# Supplementary Note: Residue changes in a nanobody against an HxlR family transcriptional regulator

The target was the DNA-binding HxlR family transcriptional regulator from *Methanococcus voltae*.

Target sequence: MILKSLSKSNMRKILEIIKEHEQIYFGELMDISEISKGALGRAIRELYELKIIGKKEVTGTYKFPRTYYYLTPIGKKAFEIFNLGDELDNEIMNFNVQVLENNGVIANKIENLEFSINNCEKKN

Starting nanobody, numbered sequentially along the chain: EVQLVESGGGLVQAGGSLRLSCVASGINLEDNSTAWYRQPPGNERDWVATIRRDRTYYADSVKGRFTVSRDNAKNTLYLQMNSLEPEDTATYYCWDYDNEIWGQGTLVTVSS

Folding the sequences together gives this model.
């Protein structure tokens, strides 16, 4: 399930690095992310199986063919999920501020009511 | 044919500065992704910094003290090391991700 995979702690970091590089070798990704080889390998396989990233073989003039990773159109859409998550977190924070303000207003109304009651009793 | 040659290592006192060079032949550093690694005595090689095109990346242990750069005309990679500490003592290697080629290394010793 794509949302479960994207919510894992390393996935956003990995996808941000791949996006910034447009195409990246495993070794570059491992160094820059500072994620262990095993954990990165598992994450890359998961992202590839979900079609979030692709891979391409490039033949150099000197060495064996090299594989780099890149974002697919699905992977580029993953940032909309991250952006929406960030927006919801901000909305939750704004709601909590609004609740604190409303509780302050309610407390002030209760205090004013007690004052009014006490004044009525005094008159007699 | 592809070769990376480091130079500029030496002995320096703690707090000092040193600039390492890595001259490349048989490849074009402008088009490649390259890095500095270091191997402290008796330890494994550790990643230090990566440069690709106009972007640079640093290991947390060297951020703010080391700067990687490239001179495309000389096909040379540089590592400017400032505020050196004894823990920076290591053999420094340049590495090319595209060809998986190491240089021979240059020794940096930081005395306390």
């Amino acid at each position: 399930m794509i949302l479960k995979s994207l919510s894992k702690s390393n996935m956003r970091k990995i996808l941000e690095i791949i996006k910034e590089h447009e195409q990246i070798y495993f070794g570059e990704l491992m160094d820059i992310s500072e994620i262990s080889k095993g954990a990165l390998g598992r994450a890359i396989r998961e992202l590839y199986e979900l079609k979030i990233i692709g891979k391409k073989e490039v033949t150099g003039t000197y060495k064996f063919p090299r594989t780099y990773y890149y974002l697919t159109p699905i992977g580029k859409k993953a940032f909309e999920i991250f952006n929406l998550g960030d927006e919801l977190d901000n909305e939750i924070m704004n709601f909590n501020v609004q609740v604190l303000e409303n509780n302050g207003v309610i407390a002030n109304k209760i205090e004013n009511l007690e004052f009014s009651i006490n004044n009525c009793e005094k008159k007699n | 044919e592809v070769q990376l040659v480091e130079s500029g290592g030496g002995l320096v006192q703690a707090g000092g500065s040193l600039r390492l060079s890595c001259v490349a032949s048989g490849i074009n550093l402008e088009d490649n992704s390259t890095a500095w690694y270091r191997q402290p005595p008796g330890n494994e090689r550790d990643w230090v910094a990566t440069i690709r095109r106009d972007r640079t990346y640093y290991a947390d242990s060297v951020k703010g003290r080391f700067t990687v750069s490239r001179d495309n005309a000389k096909n040379t990679l540089y590592l400017q090391m400032n505020s050196l500490e004894p823990e920076d003592t290591a053999t420094y290697y340049c590495w090319d991700y595209d060809n998986e080629i190491w240089g021979q290394g240059t020794l940096v010793t930081v005395s306390s």

All structures and outcomes here were computed, not measured: each effect came from comparing the interface scores that a structure prediction model gave before and after a change.

## 1. Candidate S33A + D98R

In terms of binding, S33A + D98R was predicted to be a large step backward from the incumbent, here the starting nanobody, which was retained. In the incumbent, Ser33 in CDR1 hydrogen-bonded to the target's Glu28, and Asp98 in CDR3 hydrogen-bonded to the target's Tyr25. The model gave no dependable placement for either replacement. Alanine has no polar side-chain group to offer Glu28, which may have contributed.

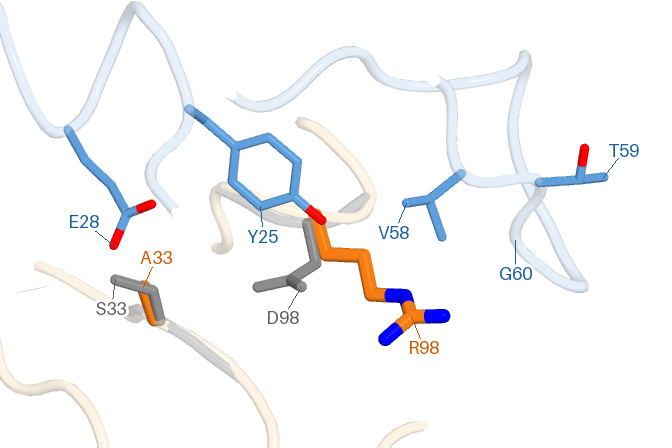
S33A and D98R, laid onto the earlier design's pose, with the old side chains in gray, the new ones in orange and target residues including Tyr25 and Glu28 in blue. These views use one predicted model apiece and draw its polar contacts as dashes; only those that persist from model to model count as bonds in the text.

## 2. Candidate Y57F + Y58T + Y97S

For the Y57F + Y58T + Y97S variant, predicted affinity for the target fell far below that of the incumbent, which stayed in place. Tyr57 in CDR2 had hydrogen-bonded to the target's Glu20 and His21 and packed against Ile32. Tyr97 in CDR3 had contacted Gly27, Glu28 and Asp31 and hydrogen-bonded to Asp31. Tyr58 had only a fleeting contact with Glu34. The new contacts could not be read with confidence. Serine is much smaller than tyrosine and has no ring, so lost packing at position 97 is a plausible factor.

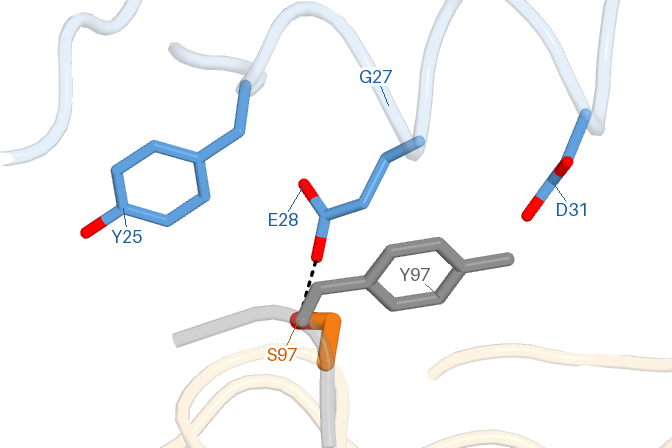
Y97S, shown with the target's Tyr25, Gly27, Glu28 and Asp31.

## 3. Candidate Y57D + Y97D

The Y57D + Y97D variant's predicted binding to the target greatly underperformed the incumbent, which was kept. The same two tyrosines were replaced, this time by acids. No reliable arrangement emerged for either aspartate. Tyr57 had sat by the target's Glu20, and Tyr97 by Glu28 and Asp31, so the new negative charges probably met repulsion.

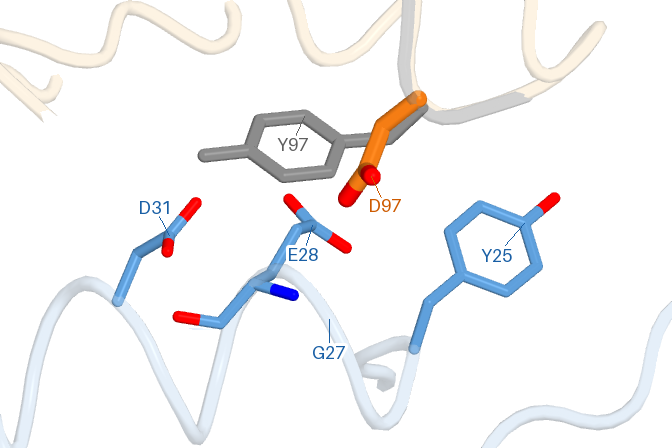
Y97D, laid onto the earlier design's pose, with the target's Tyr25, Gly27, Glu28 and Asp31.

## 4. Candidate Y97L + N99W

The complex between the target and the Y97L + N99W variant was predicted to bind far less tightly than the incumbent, which remained unchanged. Leucine could still offer bulk at position 97, but not the side-chain hydrogen bond that Tyr97 had made to the target's Asp31; that loss may have mattered. Asn99, also in CDR3, had only grazed the target's Tyr62. Neither new side chain was placed with confidence, so the two effects cannot be separated.

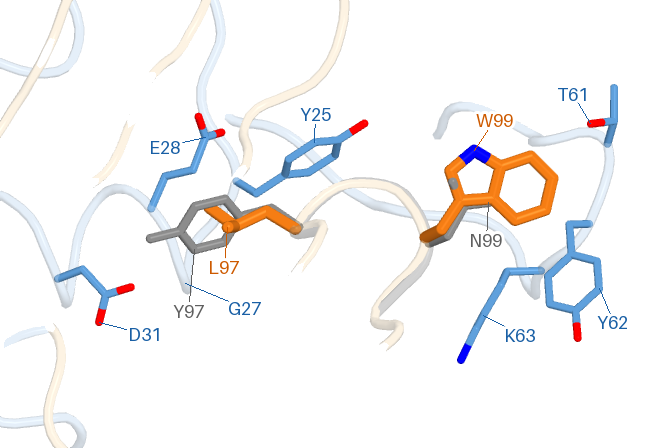
Y97L and N99W, laid onto the earlier design's pose, near target residues including Gly27, Glu28, Asp31 and Tyr62.

## 5. Candidate R52L + R53K

Engagement of the target by the R52L + R53K variant was predicted to intensify, and this candidate became the incumbent. Arg52 in CDR2 had packed on the target's His21 and Gln23 and hydrogen-bonded to the backbone of Gln23. Leu52 gave up that bond and packed on His21, Ile24 and Glu28 instead. Leucine is nonpolar, so its new contact with Ile24 may have helped. Residue 53 had no steady target contact before or after the change, leaving its contribution unclear.

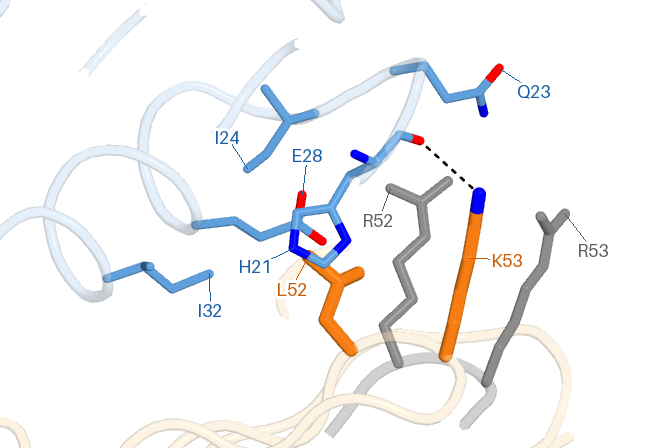
R52L and R53K, shown with the target's His21, Gln23, Ile24, Glu28 and Ile32.

## 6. Candidate L52R + K53G + E100Q

L52R + K53G + E100Q was predicted to make the binder bind the target far worse, so the incumbent stood. The candidate restored arginine at position 52 and also altered Glu100 in CDR3, which had formed a salt bridge with the target's Arg66. Glutamine is uncharged and cannot form that salt bridge, a likely cost. With no trustworthy pose, the share due to each change stayed unknown.

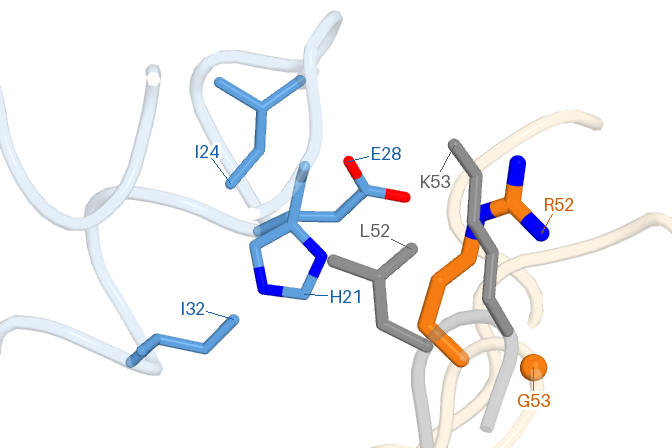
L52R and K53G, laid onto the earlier design's pose, near the target's His21, Ile24, Glu28 and Ile32.

## 7. Candidate S33A + L52R + D98K

In terms of binding, S33A + L52R + D98K was predicted to be a large step backward from the incumbent, which was retained. Asp98 now lay close to the target's Glu28, an unfavorable pairing of like charges, while also contacting Tyr25 and Arg66. Lysine would have removed that clash in principle, yet the candidate fared poorly. The loss of Ser33's polar group and of Leu52's nonpolar packing may have outweighed any benefit, but the model resolved none of the new contacts.

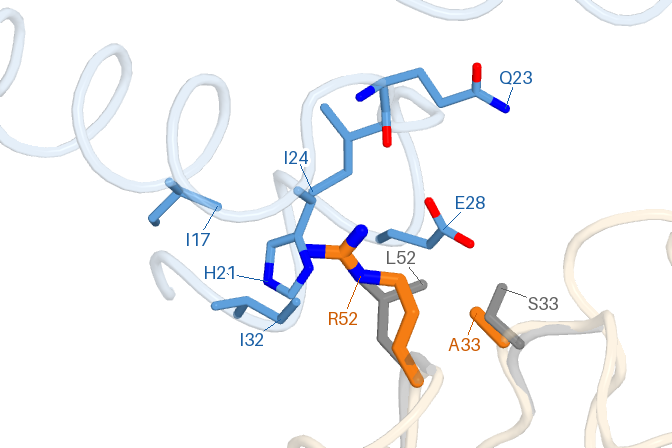
S33A and L52R, laid onto the earlier design's pose, near target residues including His21, Ile24 and Glu28.

## 8. Candidate L52V + Y97K

For the L52V + Y97K variant, predicted affinity for the target fell far below the incumbent's, and the incumbent was kept. Valine is nonpolar like leucine but smaller. Lysine could in principle attract the target's Glu28 and Asp31, but it lacks tyrosine's aromatic ring, which may have been the greater loss. Neither replacement had a confidently modelled position.

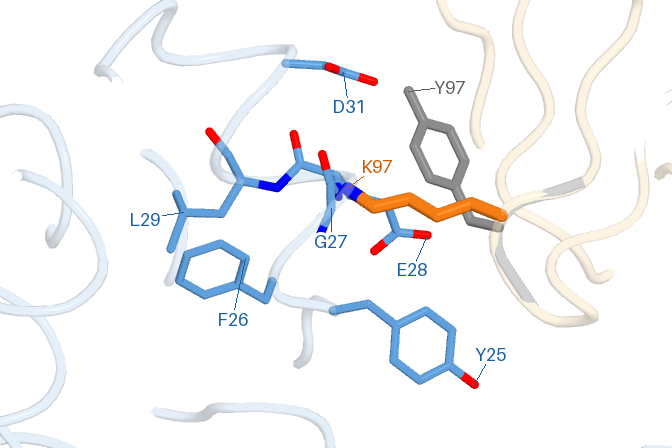
Y97K, laid onto the earlier design's pose, near target residues including Gly27, Glu28 and Asp31.

## 9. Candidate S33P + E100W

The S33P + E100W variant's predicted binding to the target fell far short of the incumbent, which held its place. Ser33 had hydrogen-bonded to the target's Glu28, and Glu100 had paired with Arg66. Proline's side chain has no polar group and tryptophan's has no negative charge, so both interactions were probably lost. The uncertain pose prevented a direct check.

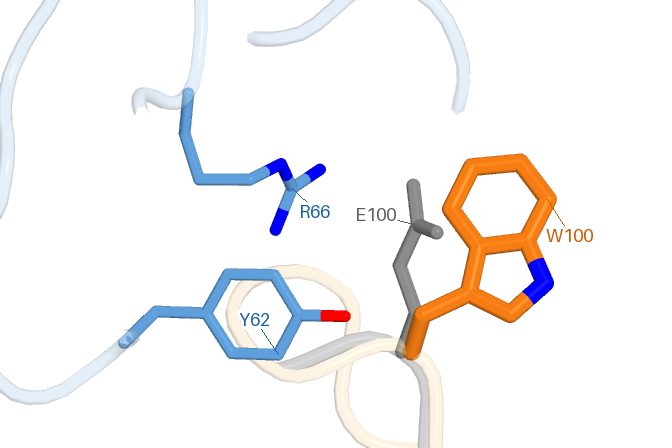
E100W, laid onto the earlier design's pose, near the target's Tyr62 and Arg66.

## 10. Candidate Y58M + D98V

The complex between the target and the Y58M + D98V variant was predicted to bind more tightly than the incumbent, and the candidate replaced it. Val98 kept the backbone hydrogen bond to the target's Arg66 and packed on Tyr25 and Tyr62. It gave up Asp98's hydrogen bond to Tyr25 but also removed a negative charge from beside Glu28, which may have helped. Met58, like Tyr58, made only slight contact with Glu34. Elsewhere, the binder's Thr50 gained packing on Ile32.

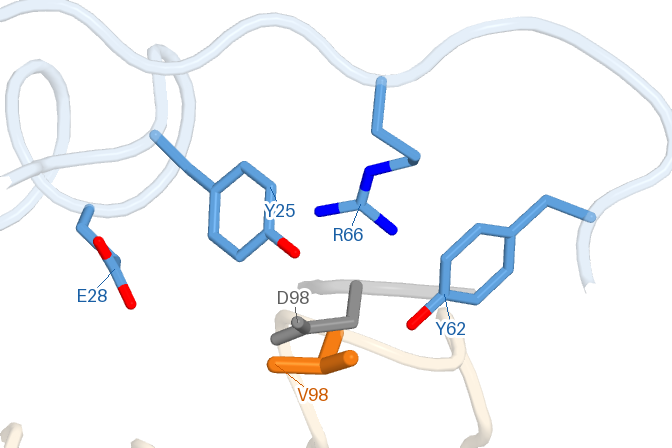
D98V, shown with the target's Tyr25, Glu28, Tyr62 and Arg66.

## 11. Candidate L52R + V98D

Engagement of the target by the L52R + V98D variant was predicted to wane, and the incumbent was retained. Arg52 hydrogen-bonded to the backbone of the target's His21 and packed on that residue, but lost Leu52's contacts with Ile24 and Glu28. Asp98 kept only the backbone hydrogen bond to Arg66. Packing by the binder's Ser33, Tyr37 and Arg55 also disappeared. The lost nonpolar contact with Ile24 is one possible reason.

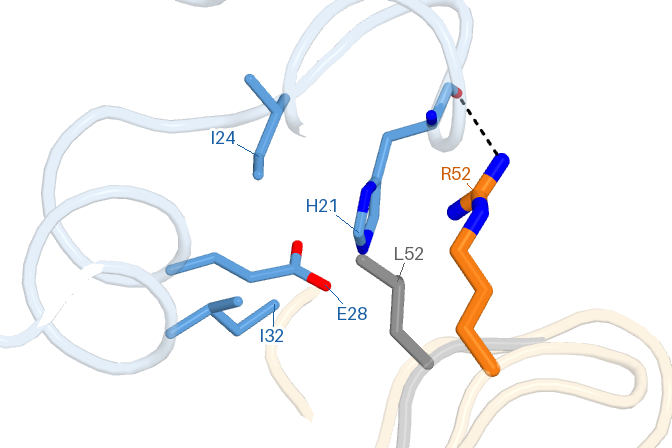
L52R, shown with the target's His21, Ile24, Glu28 and Ile32.

## 12. Candidate L52E + Y97R + V98R

L52E + Y97R + V98R was predicted to make the binder bind the target far worse, leaving the incumbent in place. Leu52 had packed beside the target's Glu28, so a glutamate there probably introduced repulsion. The two arginines replaced Tyr97, with its contacts to Gly27, Glu28 and Asp31, and Val98, with its packing on Tyr25 and Tyr62. None of the three was placed reliably, and their effects remained entangled.

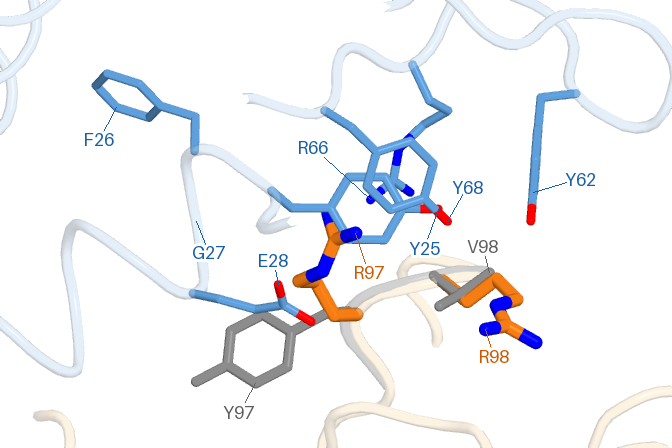
Y97R and V98R, laid onto the earlier design's pose, near target residues including Tyr25, Glu28, Tyr62 and Arg66.

## 13. Candidate L52M + Y57W + Y97F

In terms of binding, L52M + Y57W + Y97F was predicted to be a large step backward from the incumbent, which was kept. Met52 touched only the target's His21, losing Ile24 and Glu28. Trp57 gained contacts with Glu20, including a hydrogen bond, and still packed on His21 and Ile32. Phe97 retained its packing on Glu28 and the backbone hydrogen bond to Arg66, but lost contact with Gly27 and Asp31. Phenylalanine has no hydroxyl to hydrogen-bond with Asp31, a probable part of the loss. Arg55's salt bridge with Glu20 also vanished.

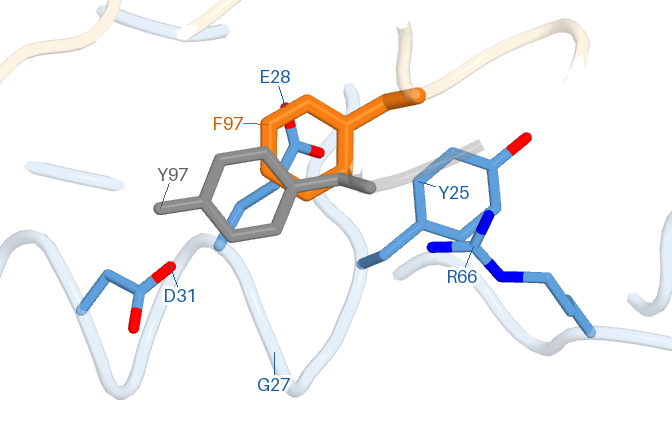
Y97F, shown with the target's Tyr25, Gly27, Glu28, Asp31 and Arg66.

## 14. Candidate L52N + Y57F

For the L52N + Y57F variant, predicted affinity for the target dropped far below that of the incumbent, which stayed. Asn52 gained a hydrogen bond to the target's Glu28 and still packed on His21, but lost Ile24. Phe57 preserved packing on His21 and Ile32 without Tyr57's hydrogen bond to His21. Asparagine is polar and shorter than leucine, which may explain the lost contact with Ile24. The contacts alone do not fully account for so large a drop.

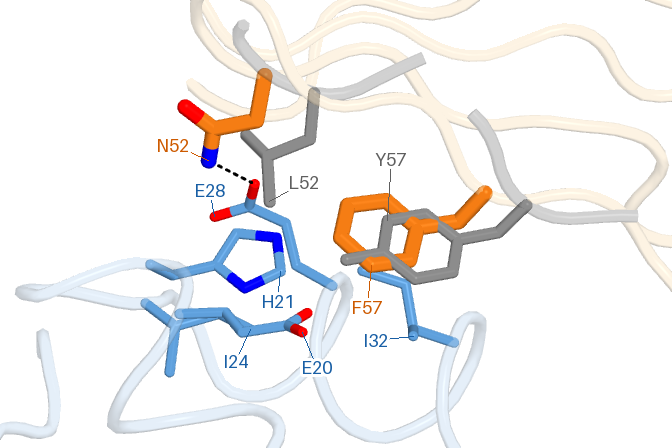
L52N and Y57F, shown with the target's Glu20, His21, Ile24, Glu28 and Ile32.

## 15. Candidate L52R + V98P + N99S

The L52R + V98P + N99S variant's predicted binding to the target greatly underperformed the incumbent, which was retained. Leu52 and Val98 had both supplied nonpolar packing, the former on the target's Ile24 and the latter on Tyr25 and Tyr62. Replacing leucine with charged arginine may have weakened the first of these. Asn99 had made only passing contact with Tyr62. No credible set of new contacts was available.

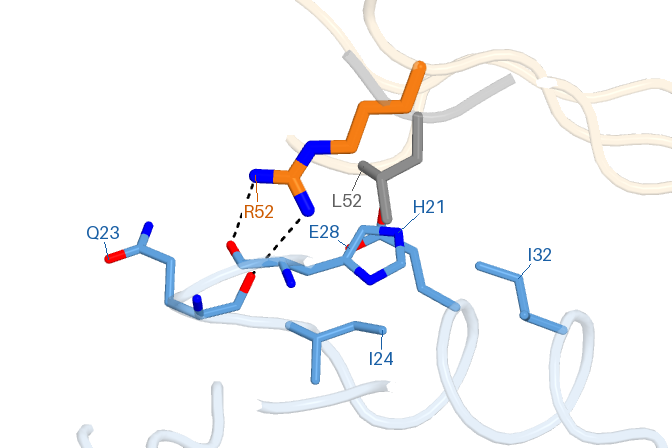
L52R, shown with the target's His21, Gln23, Ile24, Glu28 and Ile32.

## 16. Candidate L52K + R55V + V98D

The complex between the target and the L52K + R55V + V98D variant was predicted to bind more tightly than the incumbent, and the candidate took its place. Lys52 kept Leu52's packing on the target's His21, Ile24 and Glu28, while adding a salt bridge with Glu28 and a hydrogen bond to the backbone of Gln23. Val55 still packed on Glu20 and His21 but lost Arg55's salt bridge with Glu20. Asp98 retained the backbone hydrogen bond to Arg66 without Val98's packing. Lysine's positive charge beside Glu28 is a plausible source of the gain, though no change was tested alone.

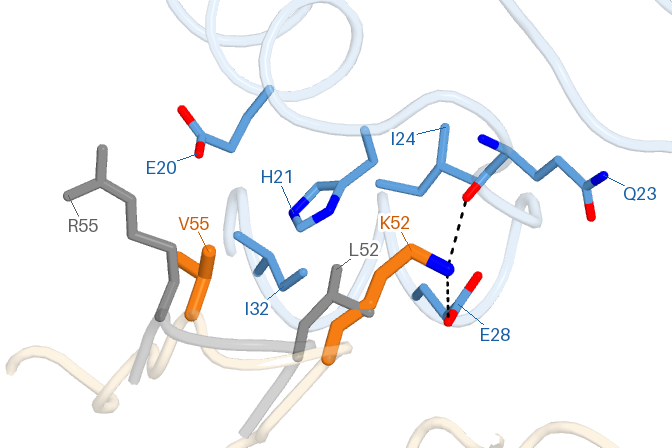
L52K and R55V, shown with the target's Glu20, His21, Gln23, Ile24, Glu28 and Ile32.

## Final design

The last candidate was the overall best, predicted to bind far better than the starting nanobody. It carried R52K + R53K + R55V + Y58M; position 98 had returned to aspartate.

Final nanobody: EVQLVESGGGLVQAGGSLRLSCVASGINLEDNSTAWYRQPPGNERDWVATIKKDVTYMADSVKGRFTVSRDNAKNTLYLQMNSLEPEDTATYYCWDYDNEIWGQGTLVTVSS

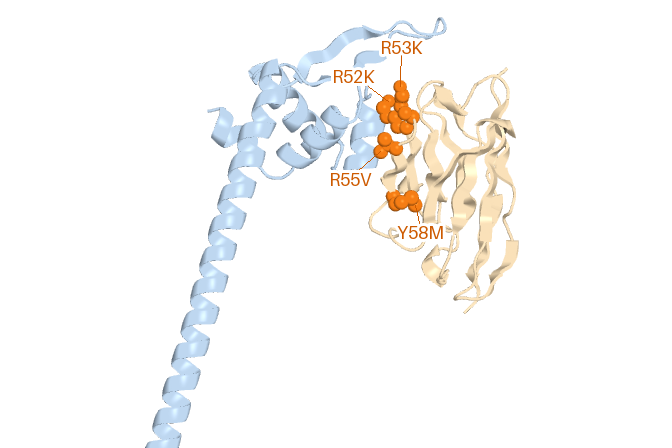
The whole final complex, with the target in pale blue, the binder in pale orange and the side chains that differ from the start as orange spheres.

## What this target wants from a binder

The predictions favored a CDR2 side chain at position 52 that reached the target's Ile24 while suiting acidic Glu28. Lysine did both. Leucine also served, whereas arginine, methionine and asparagine lost Ile24 wherever their contacts could be read. Valine and glutamate appeared only in failed combinations.

Tyrosine was favored at positions 57 and 97, where it combined an aromatic ring with hydrogen bonding. Every candidate that replaced either one fared far worse, including those that used phenylalanine, although other changes were always present. Acids there are best avoided, given the target's Glu20, Glu28 and Asp31.

The predictions also supported keeping Ser33 to hydrogen-bond with Glu28, and a negatively charged Glu100 to pair with Arg66. Both lessons rest on combined changes. Position 98 was more tolerant: valine and aspartate each appeared in improved designs, while arginine, lysine and proline appeared only in poor ones. At position 55, valine was acceptable alongside Lys52, despite the lost salt bridge. Positions 53 and 58 made little or no direct contact, so their changes offer no firm rule.